User: A histidine on a strand of the UPF0102 protein SAMN02745114_01579, from Bacillota, sits ringed by nanobody side chains. How does the nanobody meet this site?

Target: MNNKGRLAEMKAANYLREKGYCLIEHSYKSRFGEIDLIFEYKNFIVFVEVKARGENSIAEPREFVDEIKQKKIISTANLYMMQYKVKLQPRFDVIEVFLENNRIKSIKHLENAFSL

Starting nanobody: EVQLVESGGGVVQPGGSLRLSCAASGFTISRFIMYWYRQAAGIERELIASISSDGITMYVDSVKGRFTISRDNSENTMYLQMNSLRAEDTGLYYCARPQYPSPTISGPKIYWGQGTLVTVSS

Predicted complex (target, then binder):
């Protein structure tokens, strides 16, 4: 994981915390894959994929989280929910963090970016 | 019962160091994300560092490179090593963890310690 990825994750975590989300885990790994951030928000448990973008990135839906990556995230989320006996409704979000010289240019939050 | 007890705060000169401790009881710290927050006078608590259940750390820019979060699972204790302290680091430091999972209509909750005071002054 490079420094831009870690920077983007902390920025995304603070962005969501200021919107009332509670960070309950980050960098959760399983044999199936990895989830960048996990939050509790209202009656949801929210699994978040963070994408760090530079100035010249082209954003396409498939390039954010392709179907293979979605399946890995979903499998990992199911393990988390079983391990911690989570009863909240799962939601899968994407946050794009656009960086310029290690400063946030903008943040785009895609709620319900994909589903089970 | 979940308890978090911070210690190690004090008065230091700019450029000095302190090591904060968070003794946890009622749970195993390696099973949860753990936080350090700080609160300067008149300001809301801010998250400054976290350590995931797998030991992955994250920091805000203002402390990255100067502060190190760590834990000792055998002592059920989390630490914050603070180096190169500055006047703006003055504040009340809290360790915390989420009250997770909370199937709730009232929203998420956090277990807080009582805080330990850090004063950086010349």
């Amino acid at each position: 994981m490079n420094n831009k990825g870690r920077l983007a994750e902390m920025k995304a975590a603070n962005y969501l915390r200021e919107k009332g989300y509670c960070l309950i885990e980050h960098s959760y790994k399983s044999r199936f894959g990895e989830i960048d951030l996990i939050f509790e928000y209202k009656n949801f448990i929210v699994f978040v994929e963070v994408k760090a973008r530079g100035e010249n990135s082209i954003a396409e839906p498939r390039e954010f989280v392709d179907e293979i990556k979605q399946k890995k995230i979903i499998s990992t989320a199911n393990l988390y929910m079983m391990q911690y006996k989570v009863k909240l409704q799962p939601r899968f979000d994407v946050i794009e963090v656009f960086l310029e010289n290690n400063r946030i240019k903008s943040i785009k939050h895609l709620e319900n970016a994909f589903s089970l | 019962e979940v308890q978090l007890v911070e210690s190690g705060g004090g008065v230091v000169q700019p450029g000095g160091s302190l090591r904060l401790s968070c003794a946890a009881s009622g749970f195993t710290i390696s099973r949860f994300i753990m936080y350090w927050y700080r609160q300067a006078a008149g300001i809301e608590r801010e998250l400054i560092a976290s350590i995931s259940s797998d030991g992955i750390t994250m920091y805000v820019d203002s402390v990255k490179g100067r502060f190190t979060i760590s834990r000792d699972n055998s002592e059920n204790t989390m630490y914050l090593q603070m180096n190169s302290l500055r006047a703006e680091d003055t504040g009340l430091y809290y360790c915390a963890r989420p009250q997770y999972p909370s199937p709730t209509i009232s929203g998420p909750k956090i277990y807080w310690g009582q805080g330990t005071l850090v004063t950086v002054s010349s």

Model: That histidine is target H26. The nanobody's CDR1 and CDR2 cover the stretch from L23 to H26, CDR2 and the framework meet the helix carrying target M10, and CDR3 reaches target I24, Y84 and V86. All structures and binding effects here are computed, not measured, and may be mistaken.

User: What does Y to V at position 100, in CDR3, do?

Model: Predicted binding stays about the same. Y100 lies against target I24, Y84 and V86, while valine keeps only Y84. Contacts with target M10 and C22 also go, but binder P101 and P103 pick up target E40 and K87, which may compensate. The start remains the working design.

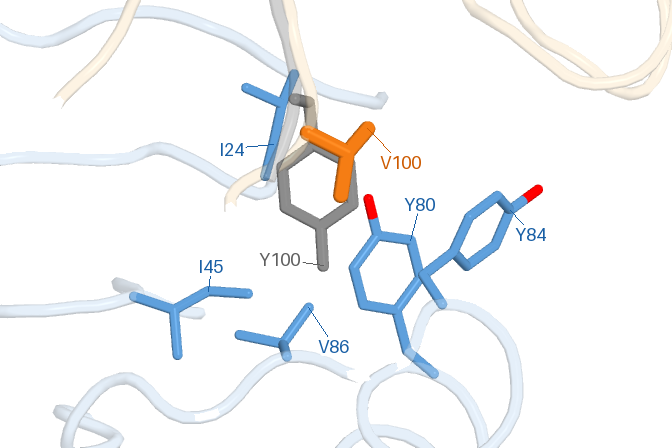
Y to V at position 100, with the old side chain gray, the new one orange, and target residues including I24, Y84 and V86 blue. Each close-up shows one of several predicted models, with close polar atoms joined by dashes; the description keeps to bonds found in a majority of the models.

User: And next door, P to T at position 101?

Model: This substitution is predicted to weaken binding greatly. P101 rests on target V86, and with threonine the nanobody cannot be placed reliably. Proline's ring restricts the backbone, so it may hold CDR3 in shape.

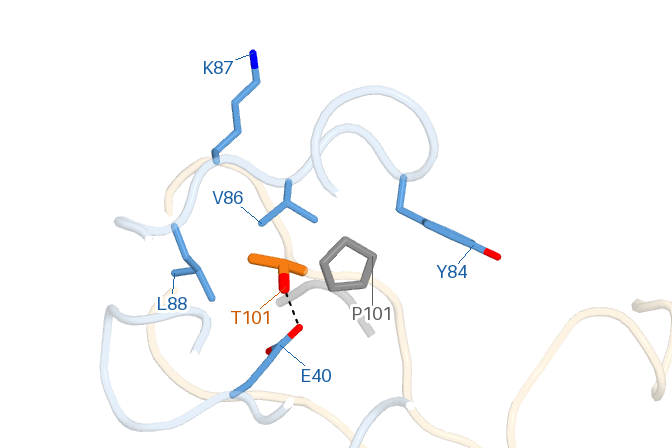
P to T at position 101, near target Y84, V86 and L88.

User: What about P to E at position 103?

Model: No real change in binding is expected. This CDR3 proline only grazes target L88, and glutamate finds no lasting partner. Binder I110 also leaves target C22. The mutant is not kept.

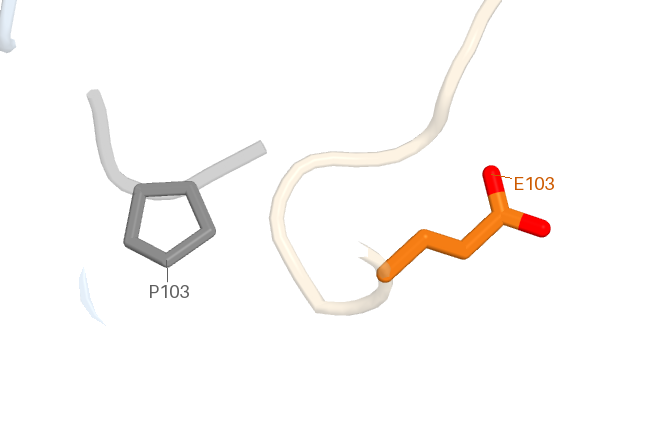
P to E at position 103, with no target residue close enough to show.

User: How does P to Y at position 101 fare?

Model: Much weaker binding is predicted. Proline's contact with target V86 gives way to an uncertain pose, suggesting that extra surface cannot replace its backbone shape.

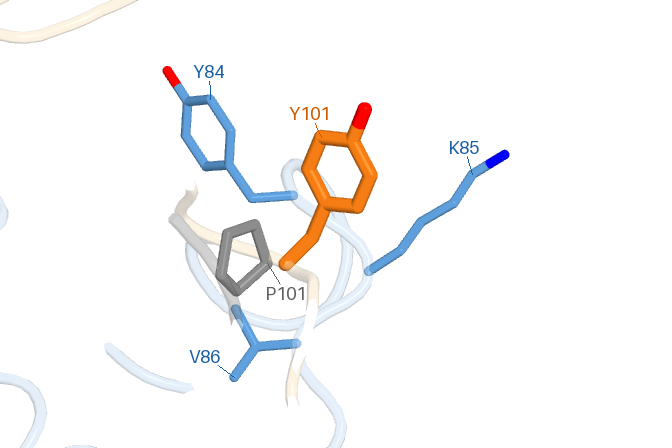
P to Y at position 101, beside target Y84, K85 and V86.

User: And Y to L at position 100?

Model: Modelled binding hardly moves, so tyrosine stays. Like valine, leucine keeps target Y84 and gives up I24 and V86, while the nanobody gains target K87 and loses M10 and C22. The aromatic ring appears dispensable.

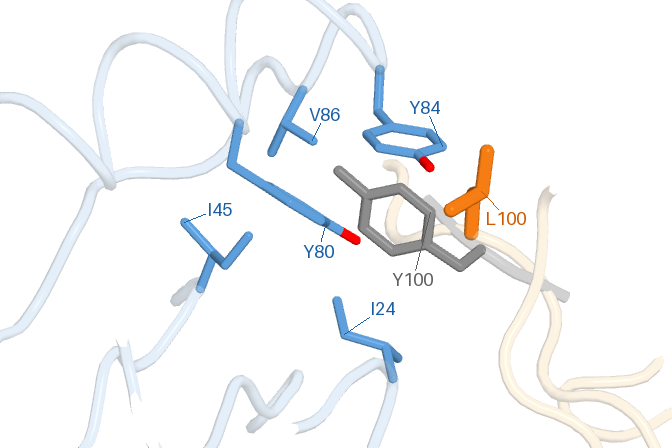
Y to L at position 100, with target I24, Y84 and V86.

User: What if P to S at position 98 comes with P to Y at position 108?

Model: Together these CDR3 substitutions are predicted to weaken binding severely. P98 sits on target I24, P108 has no stable contact, and the mutant has no dependable placement. Losing two prolines may loosen the loop, but their effects cannot be separated.

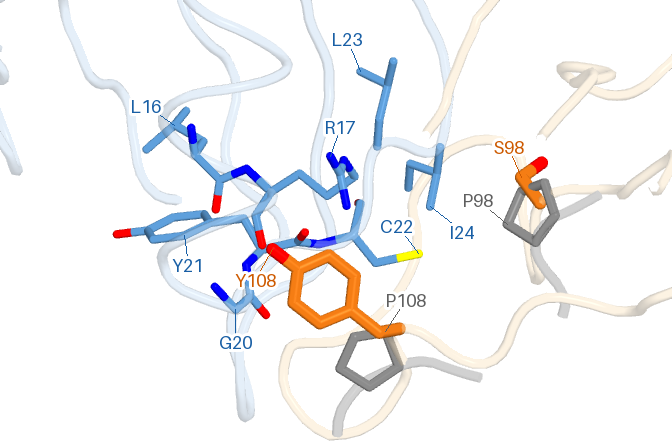
P to S at position 98 and P to Y at position 108, near target C22, L23 and I24.

User: What does M to D at position 58, in CDR2, do?

Model: It is predicted to weaken binding sharply. Methionine lies across target E9, M10 and H26, whereas aspartate yields no trustworthy pose. A short, negative side chain probably loses that packing and may repel E9.

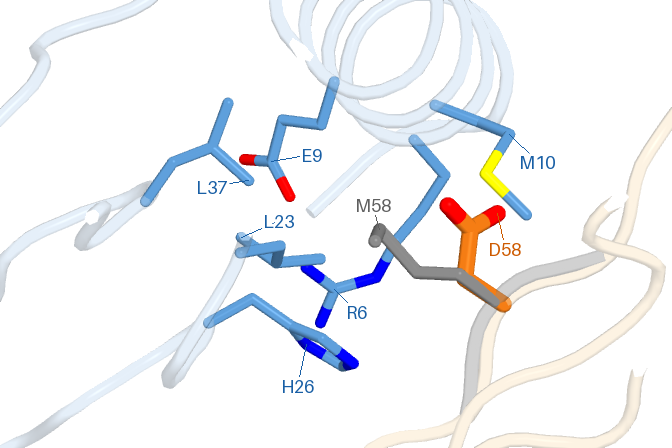
M to D at position 58, among target E9, M10 and H26.

User: How about R to K at position 31 with S to V at position 52?

Model: Predicted binding weakens greatly. In CDR1, the backbone of R31 hydrogen-bonds to target Y84, and in CDR2, S52 touches target H26. The mutant's placement is unclear. Branched valine might crowd the histidine, though neither substitution is seen alone.

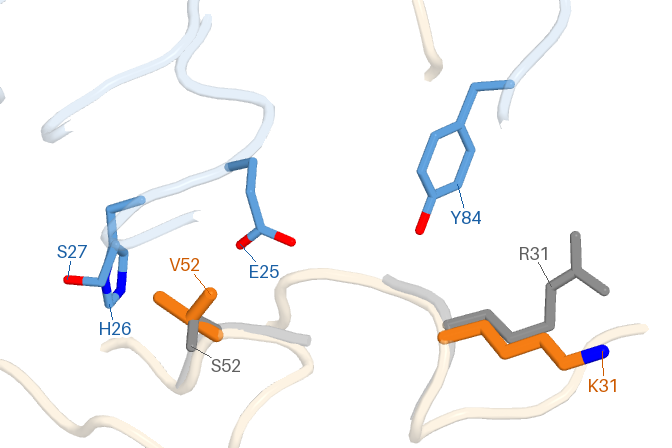
R to K at position 31 and S to V at position 52, with target H26 and Y84.

User: And I to L at position 33, in CDR1?

Model: This is predicted to strengthen binding, and the mutant becomes the working design. Both side chains lie along target L23, I24, E25 and H26, so the contacts alone do not explain the gain. Leucine branches farther from the backbone and may fit the strand more comfortably.

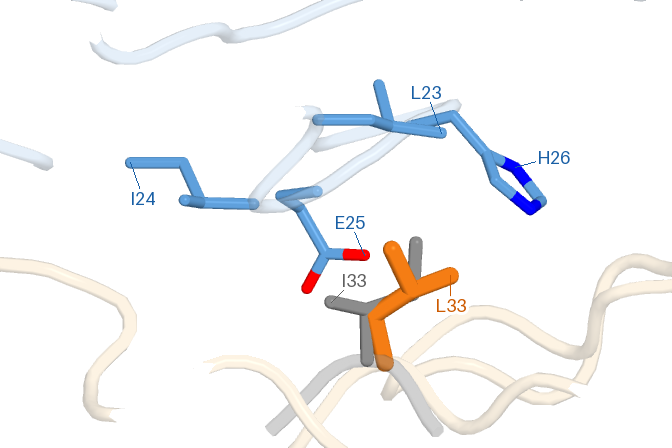
I to L at position 33, against target L23 through H26.

User: What follows from I to R at position 110?

Model: A large loss of binding is predicted. In CDR3, I110 leans on target C22, and arginine leaves the pose unresolved. A long, charged side chain may suit that small nonpolar contact poorly.

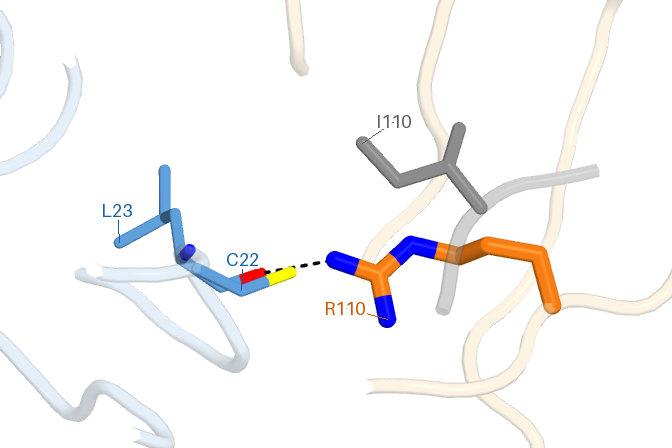
I to R at position 110, beside target C22 and L23.

User: What about L to Y at position 33 plus P to V at position 98?

Model: The pair is predicted to weaken binding drastically. L33 and P98 both touch target I24, with L33 spanning L23 to H26, and no reliable arrangement replaces theirs. Crowding at the strand is plausible, but either substitution could be responsible.

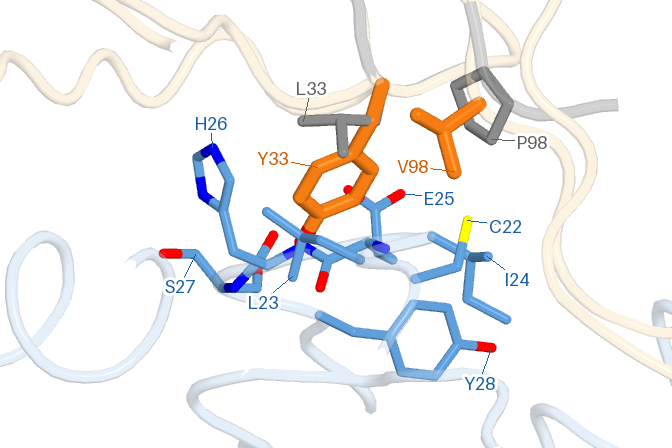
L to Y at position 33 and P to V at position 98, along target C22 through Y28.

User: And I to L at position 105, in CDR3?

Model: Binding is predicted to stay level. Isoleucine has no steady partner, and leucine merely brushes target L88. Binder Y37 gains a hydrogen bond to target R17 and binder Y100 a contact with V86, without evident benefit. The working design keeps isoleucine.

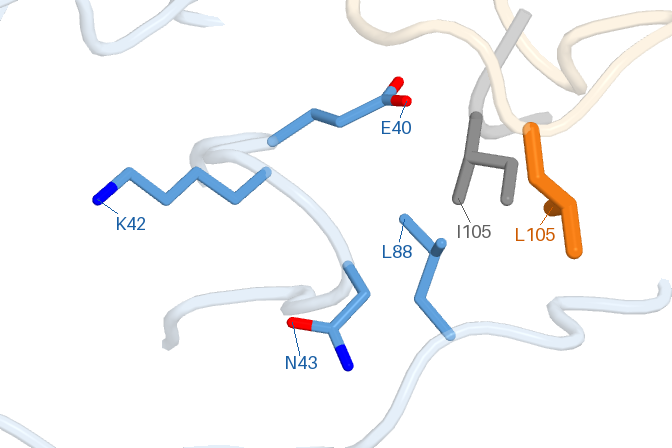
I to L at position 105, near target E40 and L88.

User: How does L to F at position 33 fare?

Model: Phenylalanine is predicted to weaken binding greatly. Leucine's fit along target L23 to H26 gives way to no convincing pose. Since isoleucine also fits there, the space seems to favor an aliphatic side chain over a ring.

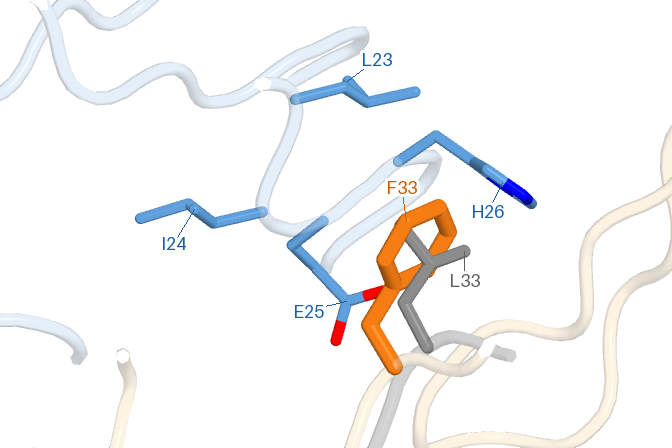
L to F at position 33, facing target L23 through H26.

User: What does P to D at position 101 do?

Model: Expected binding falls steeply. In the working design P101 rests on target Y80, while the mutant cannot be placed with confidence. Again, losing proline's constraint is a likely cause.

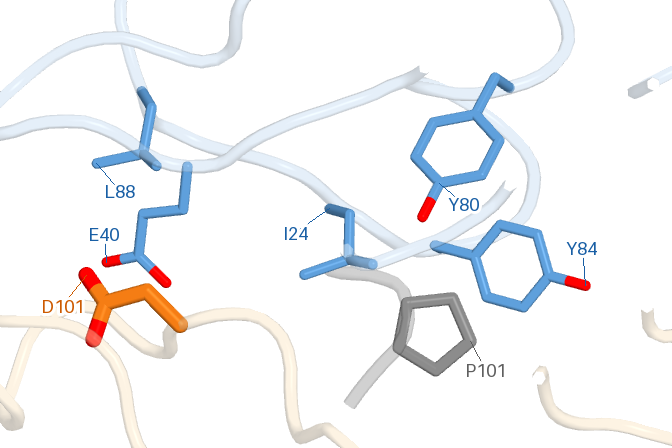
P to D at position 101, with target E40, Y80 and Y84.

User: And L to I at position 33 with P to S at position 101?

Model: This mutant is predicted to bind far more weakly. L33 on the target strand and P101 on target Y80 give way to an unsettled complex. The starting design holds its pose with I33 and differs from this mutant only at 101, which points to the serine.

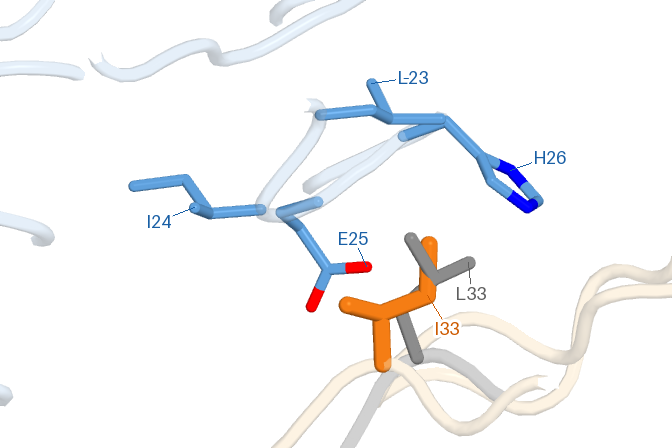
L to I at position 33, beside target L23 through H26.

User: What about P to L at position 103?

Model: The prediction is essentially unchanged binding. Neither side chain holds a lasting target contact, so the added nonpolar surface seems to go unused. Proline stays.

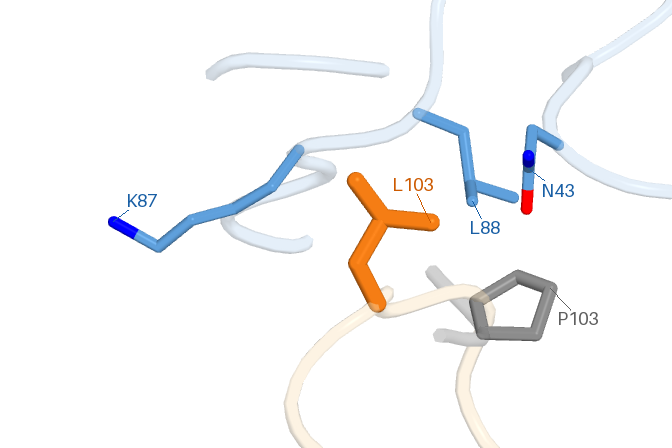
P to L at position 103, near target N43, K87 and L88.

User: What if M to D at position 58 accompanies P to G at position 101?

Model: They are predicted to weaken binding heavily. M58 covers target E9, M10 and H26, P101 meets target Y80, and the mutant's pose is doubtful. Aspartate alone is already damaging in the starting design, so glycine's share is unknown.

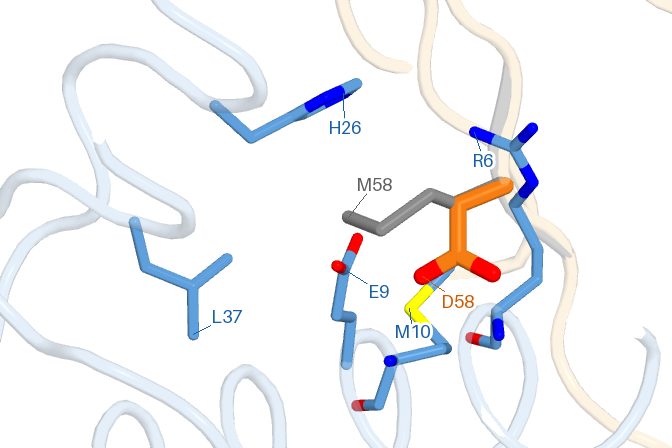
M to D at position 58, with target R6, E9, M10 and H26.

User: How about S to T at position 50 with D to K at position 54?

Model: These CDR2 substitutions are predicted to strengthen binding greatly, and both enter the working design. Threonine preserves serine's hydrogen bond to target H26 and adds a methyl group. D54 only skims target S27 and K29, whereas lysine lies against Y28, its long chain plausibly suiting the aromatic ring. Binder Y37 gains a hydrogen bond to target R17, and I110 leaves target C22. Neither substitution can take the credit alone.

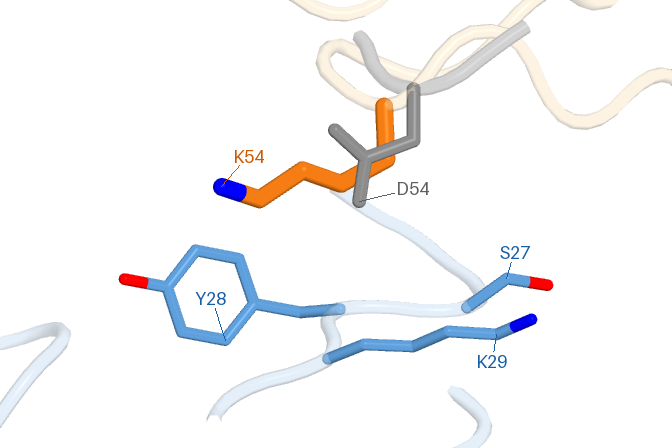
D to K at position 54, with target S27, Y28 and K29.

User: And P to D at position 103?

Model: It is predicted to weaken binding sharply. Proline lightly touches target K87, aspartate holds no steady contact, and the nanobody shifts on the target. These contacts do not explain the loss, especially as glutamate and leucine are tolerated in earlier working designs.

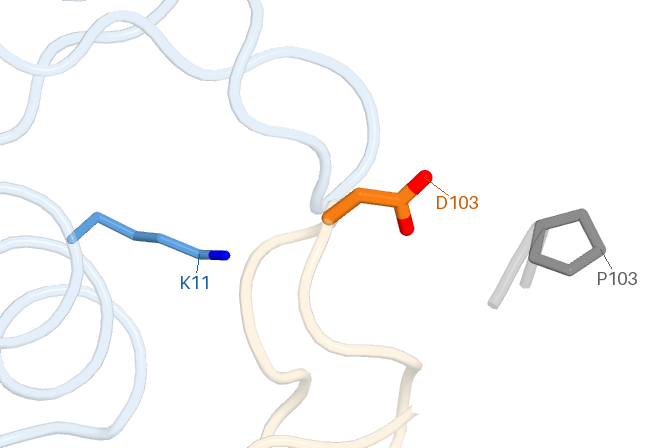
P to D at position 103, with target K11.

User: Which design comes out best, and what does this target want?

Model: The best carries L33, T50 and K54, and is predicted to bind far more strongly than the start, with a confidently modelled interface.

Its sequence: EVQLVESGGGVVQPGGSLRLSCAASGFTISRFLMYWYRQAAGIERELIATISSKGITMYVDSVKGRFTISRDNSENTMYLQMNSLRAEDTGLYYCARPQYPSPTISGPKIYWGQGTLVTVSS

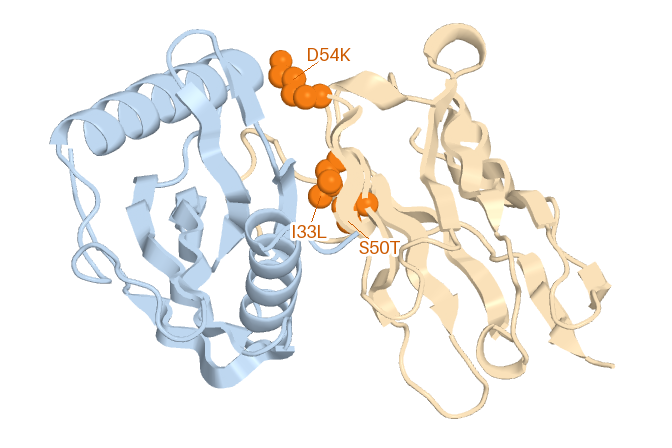
The final complex, with the target pale blue, the nanobody pale orange, and side chains that differ from the start as orange spheres.

The predictions favor close coverage of the target strand from L23 to H26. On the binder, that means leucine at 33, Y35 hydrogen-bonding to the strand's backbone, S53 bonding to target E25, and T50, S52 and I56 around target H26. T50 is favored together with K54, which reaches target Y28. Binder M58 links the histidine to the neighboring helix, where framework Y37 bonds to target R17 and D61 forms a salt bridge with target K11.

In CDR3, they favor proline at 101 and a hydrophobic side chain at 100, where tyrosine, leucine and valine serve about equally. They disfavor an aromatic ring at 33, aspartate at 58 or 103, and arginine at 110. Binder R31, S52, P98 and P108 are safest retained, though that evidence comes only from paired substitutions.